Client: The target is a globin domain-containing protein from Streptosporangiales: MNPQLLKENFALVAGNGDDVAAYFYADLFERDPALRPMFPASMAKQHEMLLTALTQIVGLVDNVPDLVPYLQDLGRRHRGYGVTDDHYPVVGASLLATLRHFSGPEWDETLEQDWSAAYGVVADTMAAAGREG

The starting design is an antibody Fv: VH: EVQLVQSGAEVKKPGSSVKVSCKASGGTFSSSAVSWVRQAPGQGLEWMGVIIGRYRTTNYAQKFQGRVTITADESTSTAYMELSSLRSEDTAVYYCARRVRLRGRNSRYFYWGQGTLVTVSS VL: NFMLTQPHSVSESPGKTVTISCTRSSGDISLALVQWYQQRPGSAPTTVIYDNKKRPSGVPDRFSGSIDSSSNSASLTISGLKTEDEADYYCQSYDFDAKVFVFGGGTKLTVL

Modelled complex:
């Protein structure tokens, strides 16, 4: 996994602001409509929270000592909202689709592999922390 | 301010090659994507190919595969398009369209060069 | 490999609103972002809309872009038409499978 590649790609994607989060949740709920009731009717706060979390994670991707505690706290909060281990794969699929959409021609197999690997670490860390309580 | 300046007009004989340059200026930057697009007299825009990203991956329109080569020199902020085996139907204005990075930020849209007229005649 | 189809020409009076369509032949229009370029006679193209609906700095807010999934199309809308808007307009998208840029055939806008 190449941290610099991920940071550069995210800077490109994040230039789309709130549209990134809007696309992600629309794609997520199309993939798994059963997730929609877990979220409030107004999604504005969820859009902001997602963008903040992604920005923090990407900013810390090459700083494991600071990244792990952040992910552990995030995983515990999500378990409190009813998130289970089965939710992380569909979230990952939606995230990759979103990154691809906003990357456009810059998207390639290297980016897909690196983002998939990074998401795997993120999801495993969050899921483990959520199970512990 | 980003400015894209292309090399000057050229007159070429059939069977020869042309190499058009496209230099970006107005700051410290690198190219994230450079497309080449041509426009024959009275016709629409025709995409020729692109060079993308840090790995300088190239993709060409099928029509030009084997005749076009797109390269970039980041040290001079210049991209090049070379078209070989020229024919009279290659007479067109050739445009570069570039997305650039400034201070680690990617441009969200293409800037266009002023165009380069290439005339292929006997 | 998909095509983007635009009307050959549109016309409208100053002060009015015009919409230029851009229809994708196969696959979903929403899969990739759409750009719009303006080309005045004798000039290089310029970007007026990128990423479906965003305007570069200096492009007036009377230019807007939209996506309609039901008709599988993108649209460029120009309100408050001015004579300076008379130009050719091109839509452009990206084919992720073929890794190529796809341009529409262009639309000549006449402001009468």

How does it sit on the target?

Consultant: All structures and binding effects here are judgments from computed models, not measurements. Numbering runs sequentially along each chain.

The Fv gathers around a target loop containing G104, P105 and E106. VH I52, VL Y94 and VL F101 all rest against P105, while CDR-L1 meets H101 on the preceding helix. Elsewhere, VH R54 forms a salt bridge with target E8, VL K53 and K54 pair with target D19, and CDR-H3 lies against target L12.

Client: What does VL D51K do?

Consultant: This variant is predicted to bind far more weakly. VL D51, in CDR-L2, only grazes target N16, and with lysine the Fv has no reliable placement. So faint a contact does not explain the loss, though reversing a charge near VL K53 and K54 may unsettle their loop. The starting design remains the current lead.

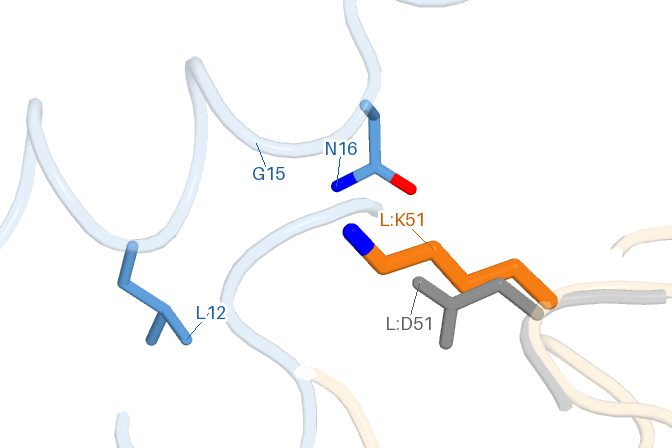
VL D51K laid onto the earlier pose near target L12, G15 and N16, with the old side chain gray, the new one orange and target residues blue. Throughout, dashed lines are the polar contacts of just the one model drawn; the text counts only contacts that most of the models share.

Client: And VH I52R with VL L33P?

Consultant: The modelled interaction gets stronger, and both substitutions carry forward. In CDR-H2, isoleucine simply rests against target P105 and E106. Arginine keeps the E106 contact and hydrogen bonds to the backbone of P105 and W107, a natural role for a long hydrogen bond donor beside an exposed loop. In CDR-L1, proline keeps leucine's contact with target H101 but gives up F102.

Meanwhile, VH A33 and R99 settle against target P105, and VH Y55 hydrogen bonds to target N2. VL S30 loses its bond to target H101, and VL K53 its salt bridge. The arginine is a plausible source of the gain, but this pair cannot apportion the credit.

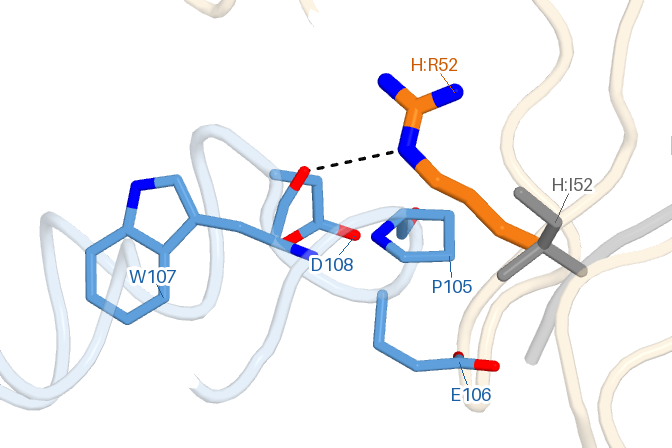
VH I52R beside target P105, E106, W107 and D108.

Client: What about VH R52L?

Consultant: Predicted binding is much weaker than for the current lead, with no dependable docking arrangement. Leucine cannot donate arginine's hydrogen bonds to the backbone of target P105 and W107, and it offers no positive charge to this acidic loop. Hydrophobic bulk seems insufficient here, so arginine stays.

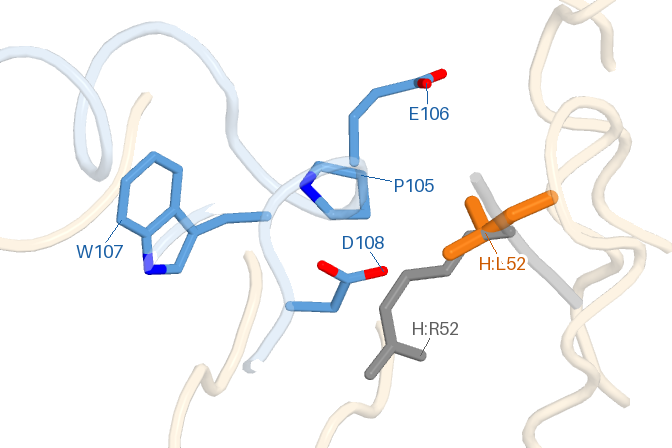
VH R52L beside target P105, E106, W107 and D108.

Client: How does VH R101Y fare?

Consultant: It is predicted to bind far more weakly and is set aside. VH R101, in CDR-H3, only brushes target L12, yet the tyrosine variant has no convincing bound position. The contacts leave this unexplained. Arginine may support the loop's shape or complement the target's negative charge.

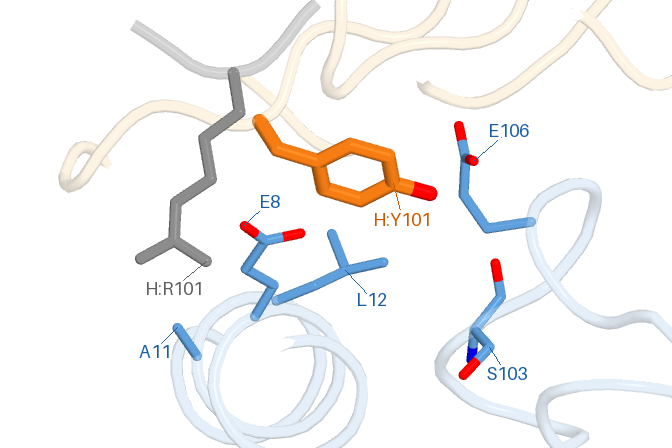
VH R101Y laid onto the earlier pose near target E8, L12, S103 and E106.

Client: What happens with VH Y55G and VL Y94R?

Consultant: The modelled interaction gets much weaker, and neither is kept. VH Y55 hydrogen bonds to target N2 and leans on T110, while VL Y94, in CDR-L3, covers target G104 and P105. Glycine removes one ring, and arginine replaces the other with a flexible, charged chain. Either could explain why the Fv no longer docks reliably.

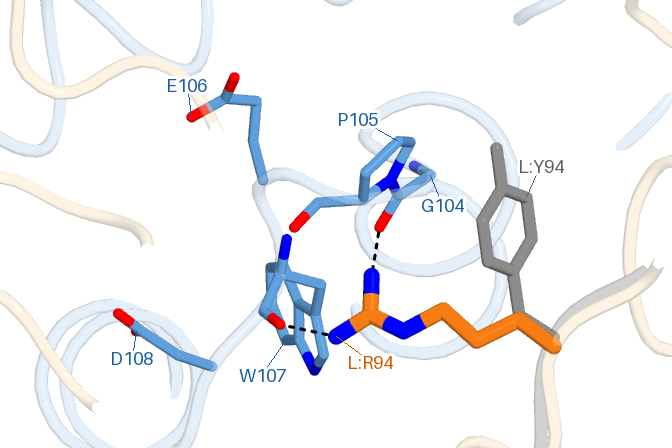
VL Y94R beside the target loop from G104 to D108.

Client: And VH N106S with VL L31D?

Consultant: This variant is predicted to bind more tightly and becomes the current lead. VH N106 has no persistent target contact, and serine only skims target L12. VL L31 sits loosely by target Y23, R100 and H101, whereas aspartate hydrogen bonds to H101 through its own backbone. VL S30 also regains its bond to target H101, and VL K53 its salt bridge to target D19.

Leucine makes the same backbone bond in the starting design, so any benefit from aspartate may lie in how it positions CDR-L1. This variant alone does not separate the two substitutions.

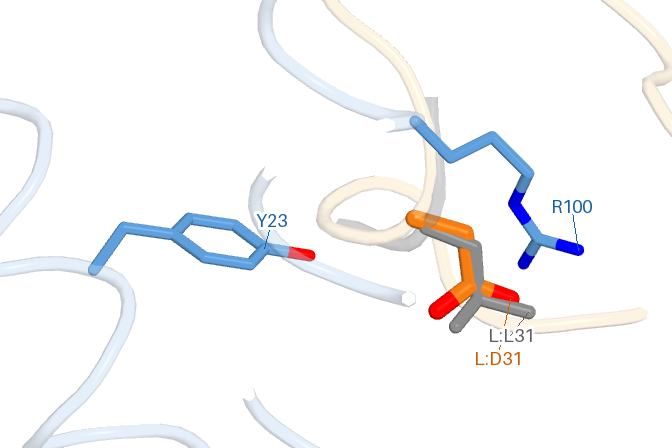
VL L31D beside target Y23 and R100.

Client: What do VH A33K and VL S30V do?

Consultant: They weaken the modelled interaction greatly, leaving no trustworthy placement, and both are dropped. VH A33, in CDR-H1, fits against target P105 and bonds to E106 through its backbone, so lysine may be too large. VL S30 uses its backbone to bond to target Y23 and H101, a geometry that branched valine could disturb. Either or both may be responsible.

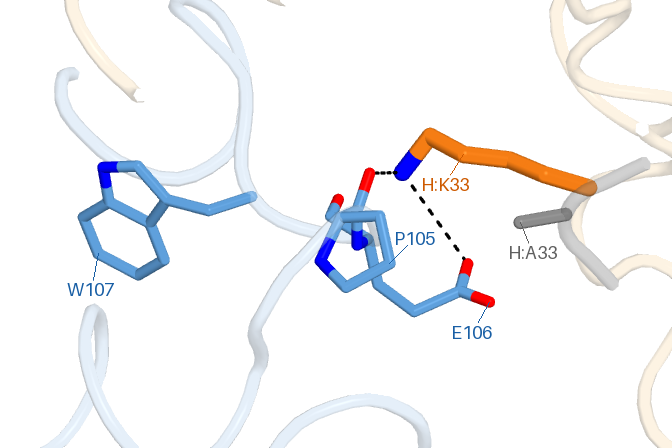
VH A33K beside target P105, E106 and W107.

Client: How about VH R52I with VL A32E?

Consultant: The pair is predicted to bind far more weakly, so the current lead stands. Isoleucine cannot make arginine's hydrogen bond to the target P105 backbone. VL A32 lightly touches target H101, and glutamate adds bulk and charge right beside VL D31. The variant's position is uncertain. Its result agrees with that of leucine at VH 52, although the glutamate may contribute.

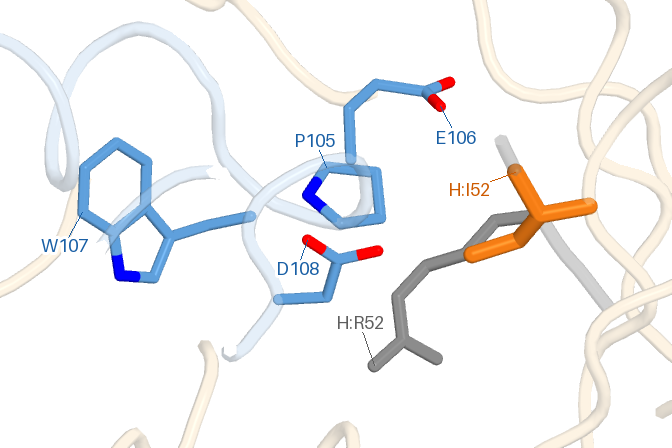
VH R52I laid onto the earlier pose near target P105, E106, W107 and D108.

Client: What is the effect of VL F96N?

Consultant: The modelled interaction becomes far weaker. This CDR-L3 phenylalanine nestles among target R100, H101, G104 and W107, where the helix gives way to the loop. With the smaller, polar asparagine, no clear binding mode emerges. The ring's broad nonpolar surface probably anchors this junction, and it is retained.

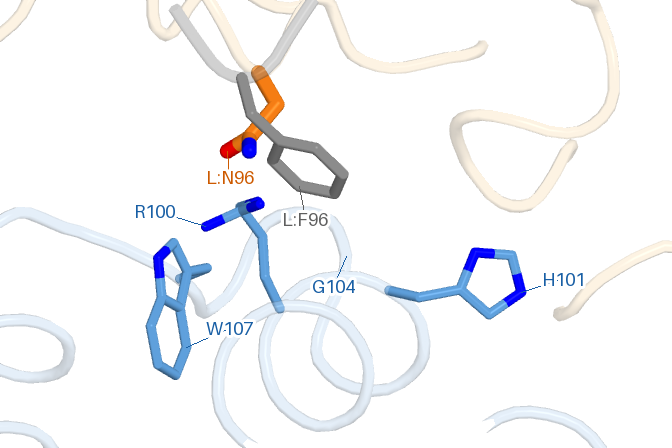
VL F96N beside target R100, H101, G104 and W107.

Client: And VH Y55V?

Consultant: Much weaker binding is predicted. Tyrosine hydrogen bonds to target N2 and rests on T110, while valine makes no lasting target contact. It apparently lacks both the reach and the polar tip needed to span those residues, so tyrosine stays.

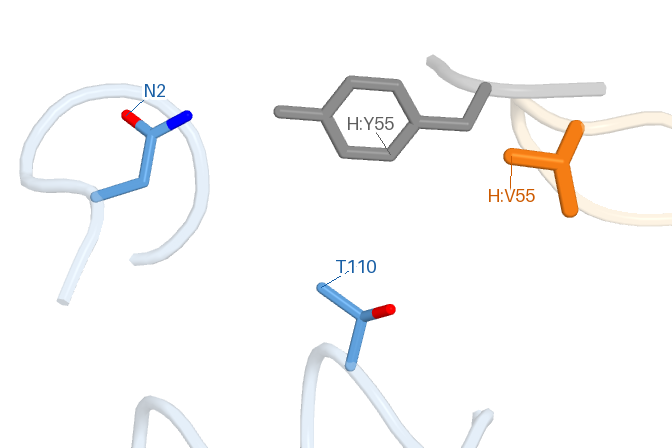
VH Y55V beside target N2 and T110.

Client: What comes of VH R52T with VL Y94M?

Consultant: This variant is predicted to bind much more weakly and is not carried forward. Threonine is probably too short to reproduce arginine's bond to the target P105 backbone, and methionine lacks the flat face that tyrosine lays over G104 and P105. With two substitutions and no reliable bound structure, neither can be singled out.

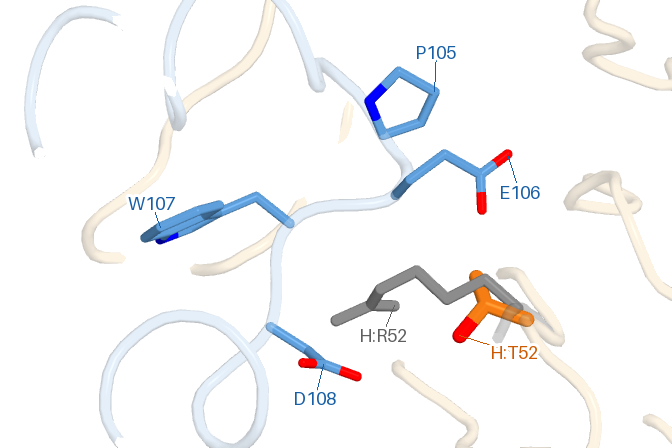
VH R52T laid onto the earlier pose near target P105, E106, W107 and D108.

Client: What about VH R99P?

Consultant: The modelled interaction weakens sharply. VH R99, at the base of CDR-H3, presses against target P105, and the proline variant finds no settled position. Proline removes the long side chain and constrains the backbone, which may reshape the loop. The current lead is unchanged.

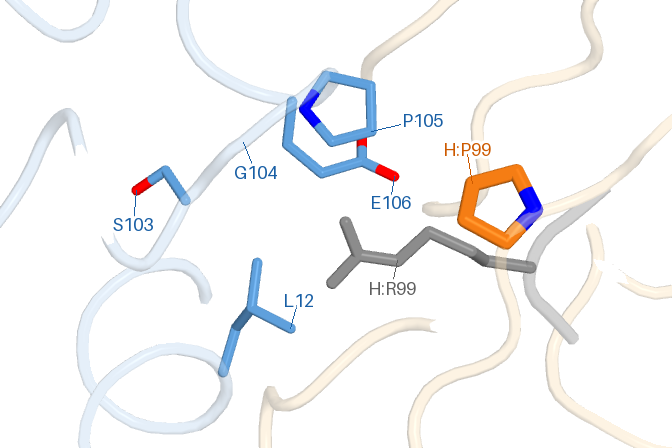
VH R99P laid onto the earlier pose near target L12, S103, G104, P105 and E106.

Client: How does VL S30Y fare?

Consultant: It is predicted to bind more tightly and becomes the current lead. Tyrosine preserves serine's backbone hydrogen bonds to target Y23 and H101, and adds packing against Y23. That aromatic contact plausibly outweighs the accompanying loss of the salt bridge between VL K53 and target D19. The position evidently has room, so size alone at VL 30 is unlikely to explain the earlier variant containing valine there.

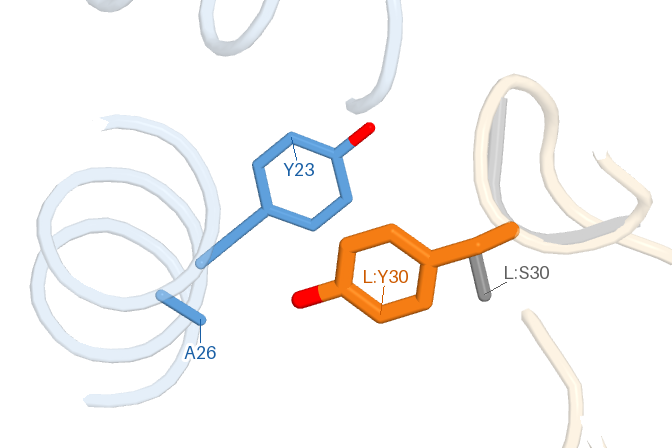
VL S30Y beside target Y23 and A26.

Client: And VL D31N with VL F101R?

Consultant: Together they make the modelled interaction far weaker, with no credible placement, so neither is kept. VL D31 bonds to target H101 through its backbone, which asparagine could in principle also do. VL F101 lies against target P105, where arginine would put a charge into a nonpolar contact. That seems the likelier cause, but losing aspartate's charge could matter too.

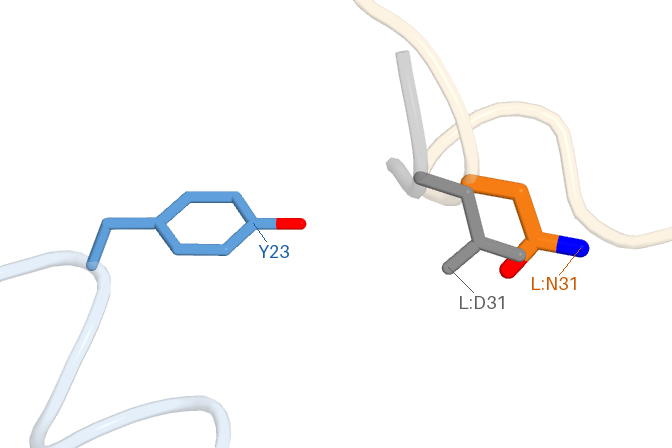
VL D31N laid onto the earlier pose near target Y23.

Client: What happens with VH R99K and VL D51K?

Consultant: Predicted binding is far weaker, and the current lead holds. VH R99 now hydrogen bonds to the target S103 backbone as well as touching P105, and lysine may not match that geometry. VL D51 still only grazes target N16. The variant cannot be placed reliably, but VL D51K alone has that effect on the starting design, so this says little about lysine at VH 99.

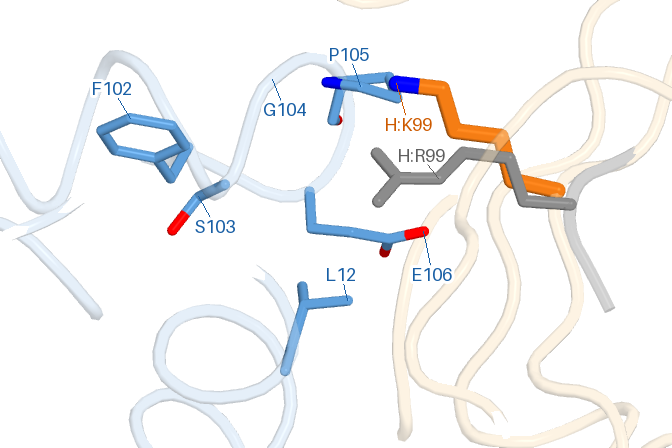
VH R99K laid onto the earlier pose near target L12, S103, G104 and P105.

Client: What does VH S106N do?

Consultant: The modelled interaction stays about the same, and serine is kept. Serine has no consistent target contact in the current lead, while asparagine rests against target L12 without evident benefit. This reversal suggests that VL L31D supplies the earlier paired gain, though the background now includes VL Y30.

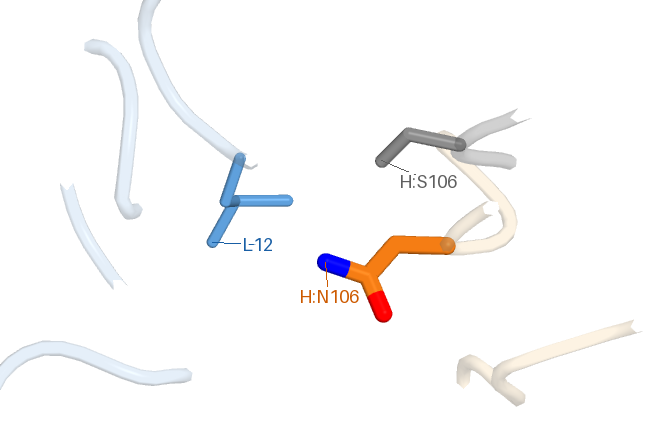
VH S106N beside target L12.

Client: Which design ranks highest overall?

Consultant: The one with VH I52R and N106S plus VL S30Y, L31D and L33P: VH: EVQLVQSGAEVKKPGSSVKVSCKASGGTFSSSAVSWVRQAPGQGLEWMGVIRGRYRTTNYAQKFQGRVTITADESTSTAYMELSSLRSEDTAVYYCARRVRLRGRSSRYFYWGQGTLVTVSS VL: NFMLTQPHSVSESPGKTVTISCTRSSGDIYDAPVQWYQQRPGSAPTTVIYDNKKRPSGVPDRFSGSIDSSSNSASLTISGLKTEDEADYYCQSYDFDAKVFVFGGGTKLTVL

It is predicted to bind far more tightly than the starting design, and its interface is modelled with confidence.

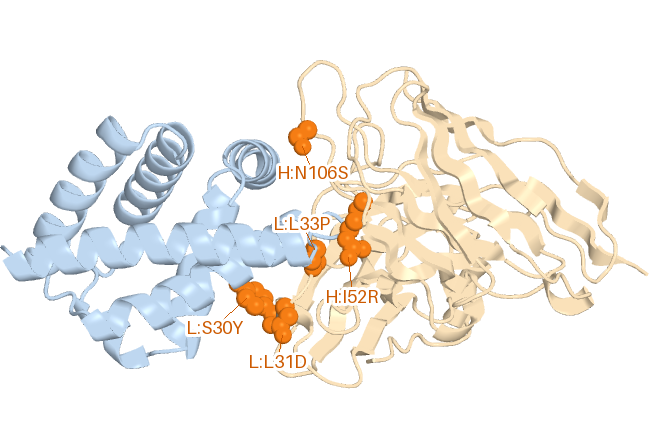
The whole final complex, with the target pale blue, the binder pale orange and side chains that differ from the start as orange spheres.

Client: What does this target want from a binder?

Consultant: The predictions favor a close fit around target P105, supplied by small VH A33, long VH R99 and the rings of VH F110, VL Y94 and VL F101. They favor arginine at VH 52, which in the final design lies against target E106 and D108 and bonds to the W107 backbone. Aromatic side chains suit VL 96 at the helix-loop junction, VH 55 beside target T110, and VL 30 against target Y23.

The CDR-L1 backbone holds target H101, while VH R54 and VL K54 pair with target E8 and D19, although no variant tests those two salt bridges. VH 106 accepts serine or asparagine.

The predictions disfavor aliphatic residues at VH 52, small replacements for VH Y55 or VL F96, and proline at VH 99. Paired variants also caution against crowding new charges around target P105. Even lightly contacting positions need care, since VL D51K and VH R101Y each greatly weaken predicted binding.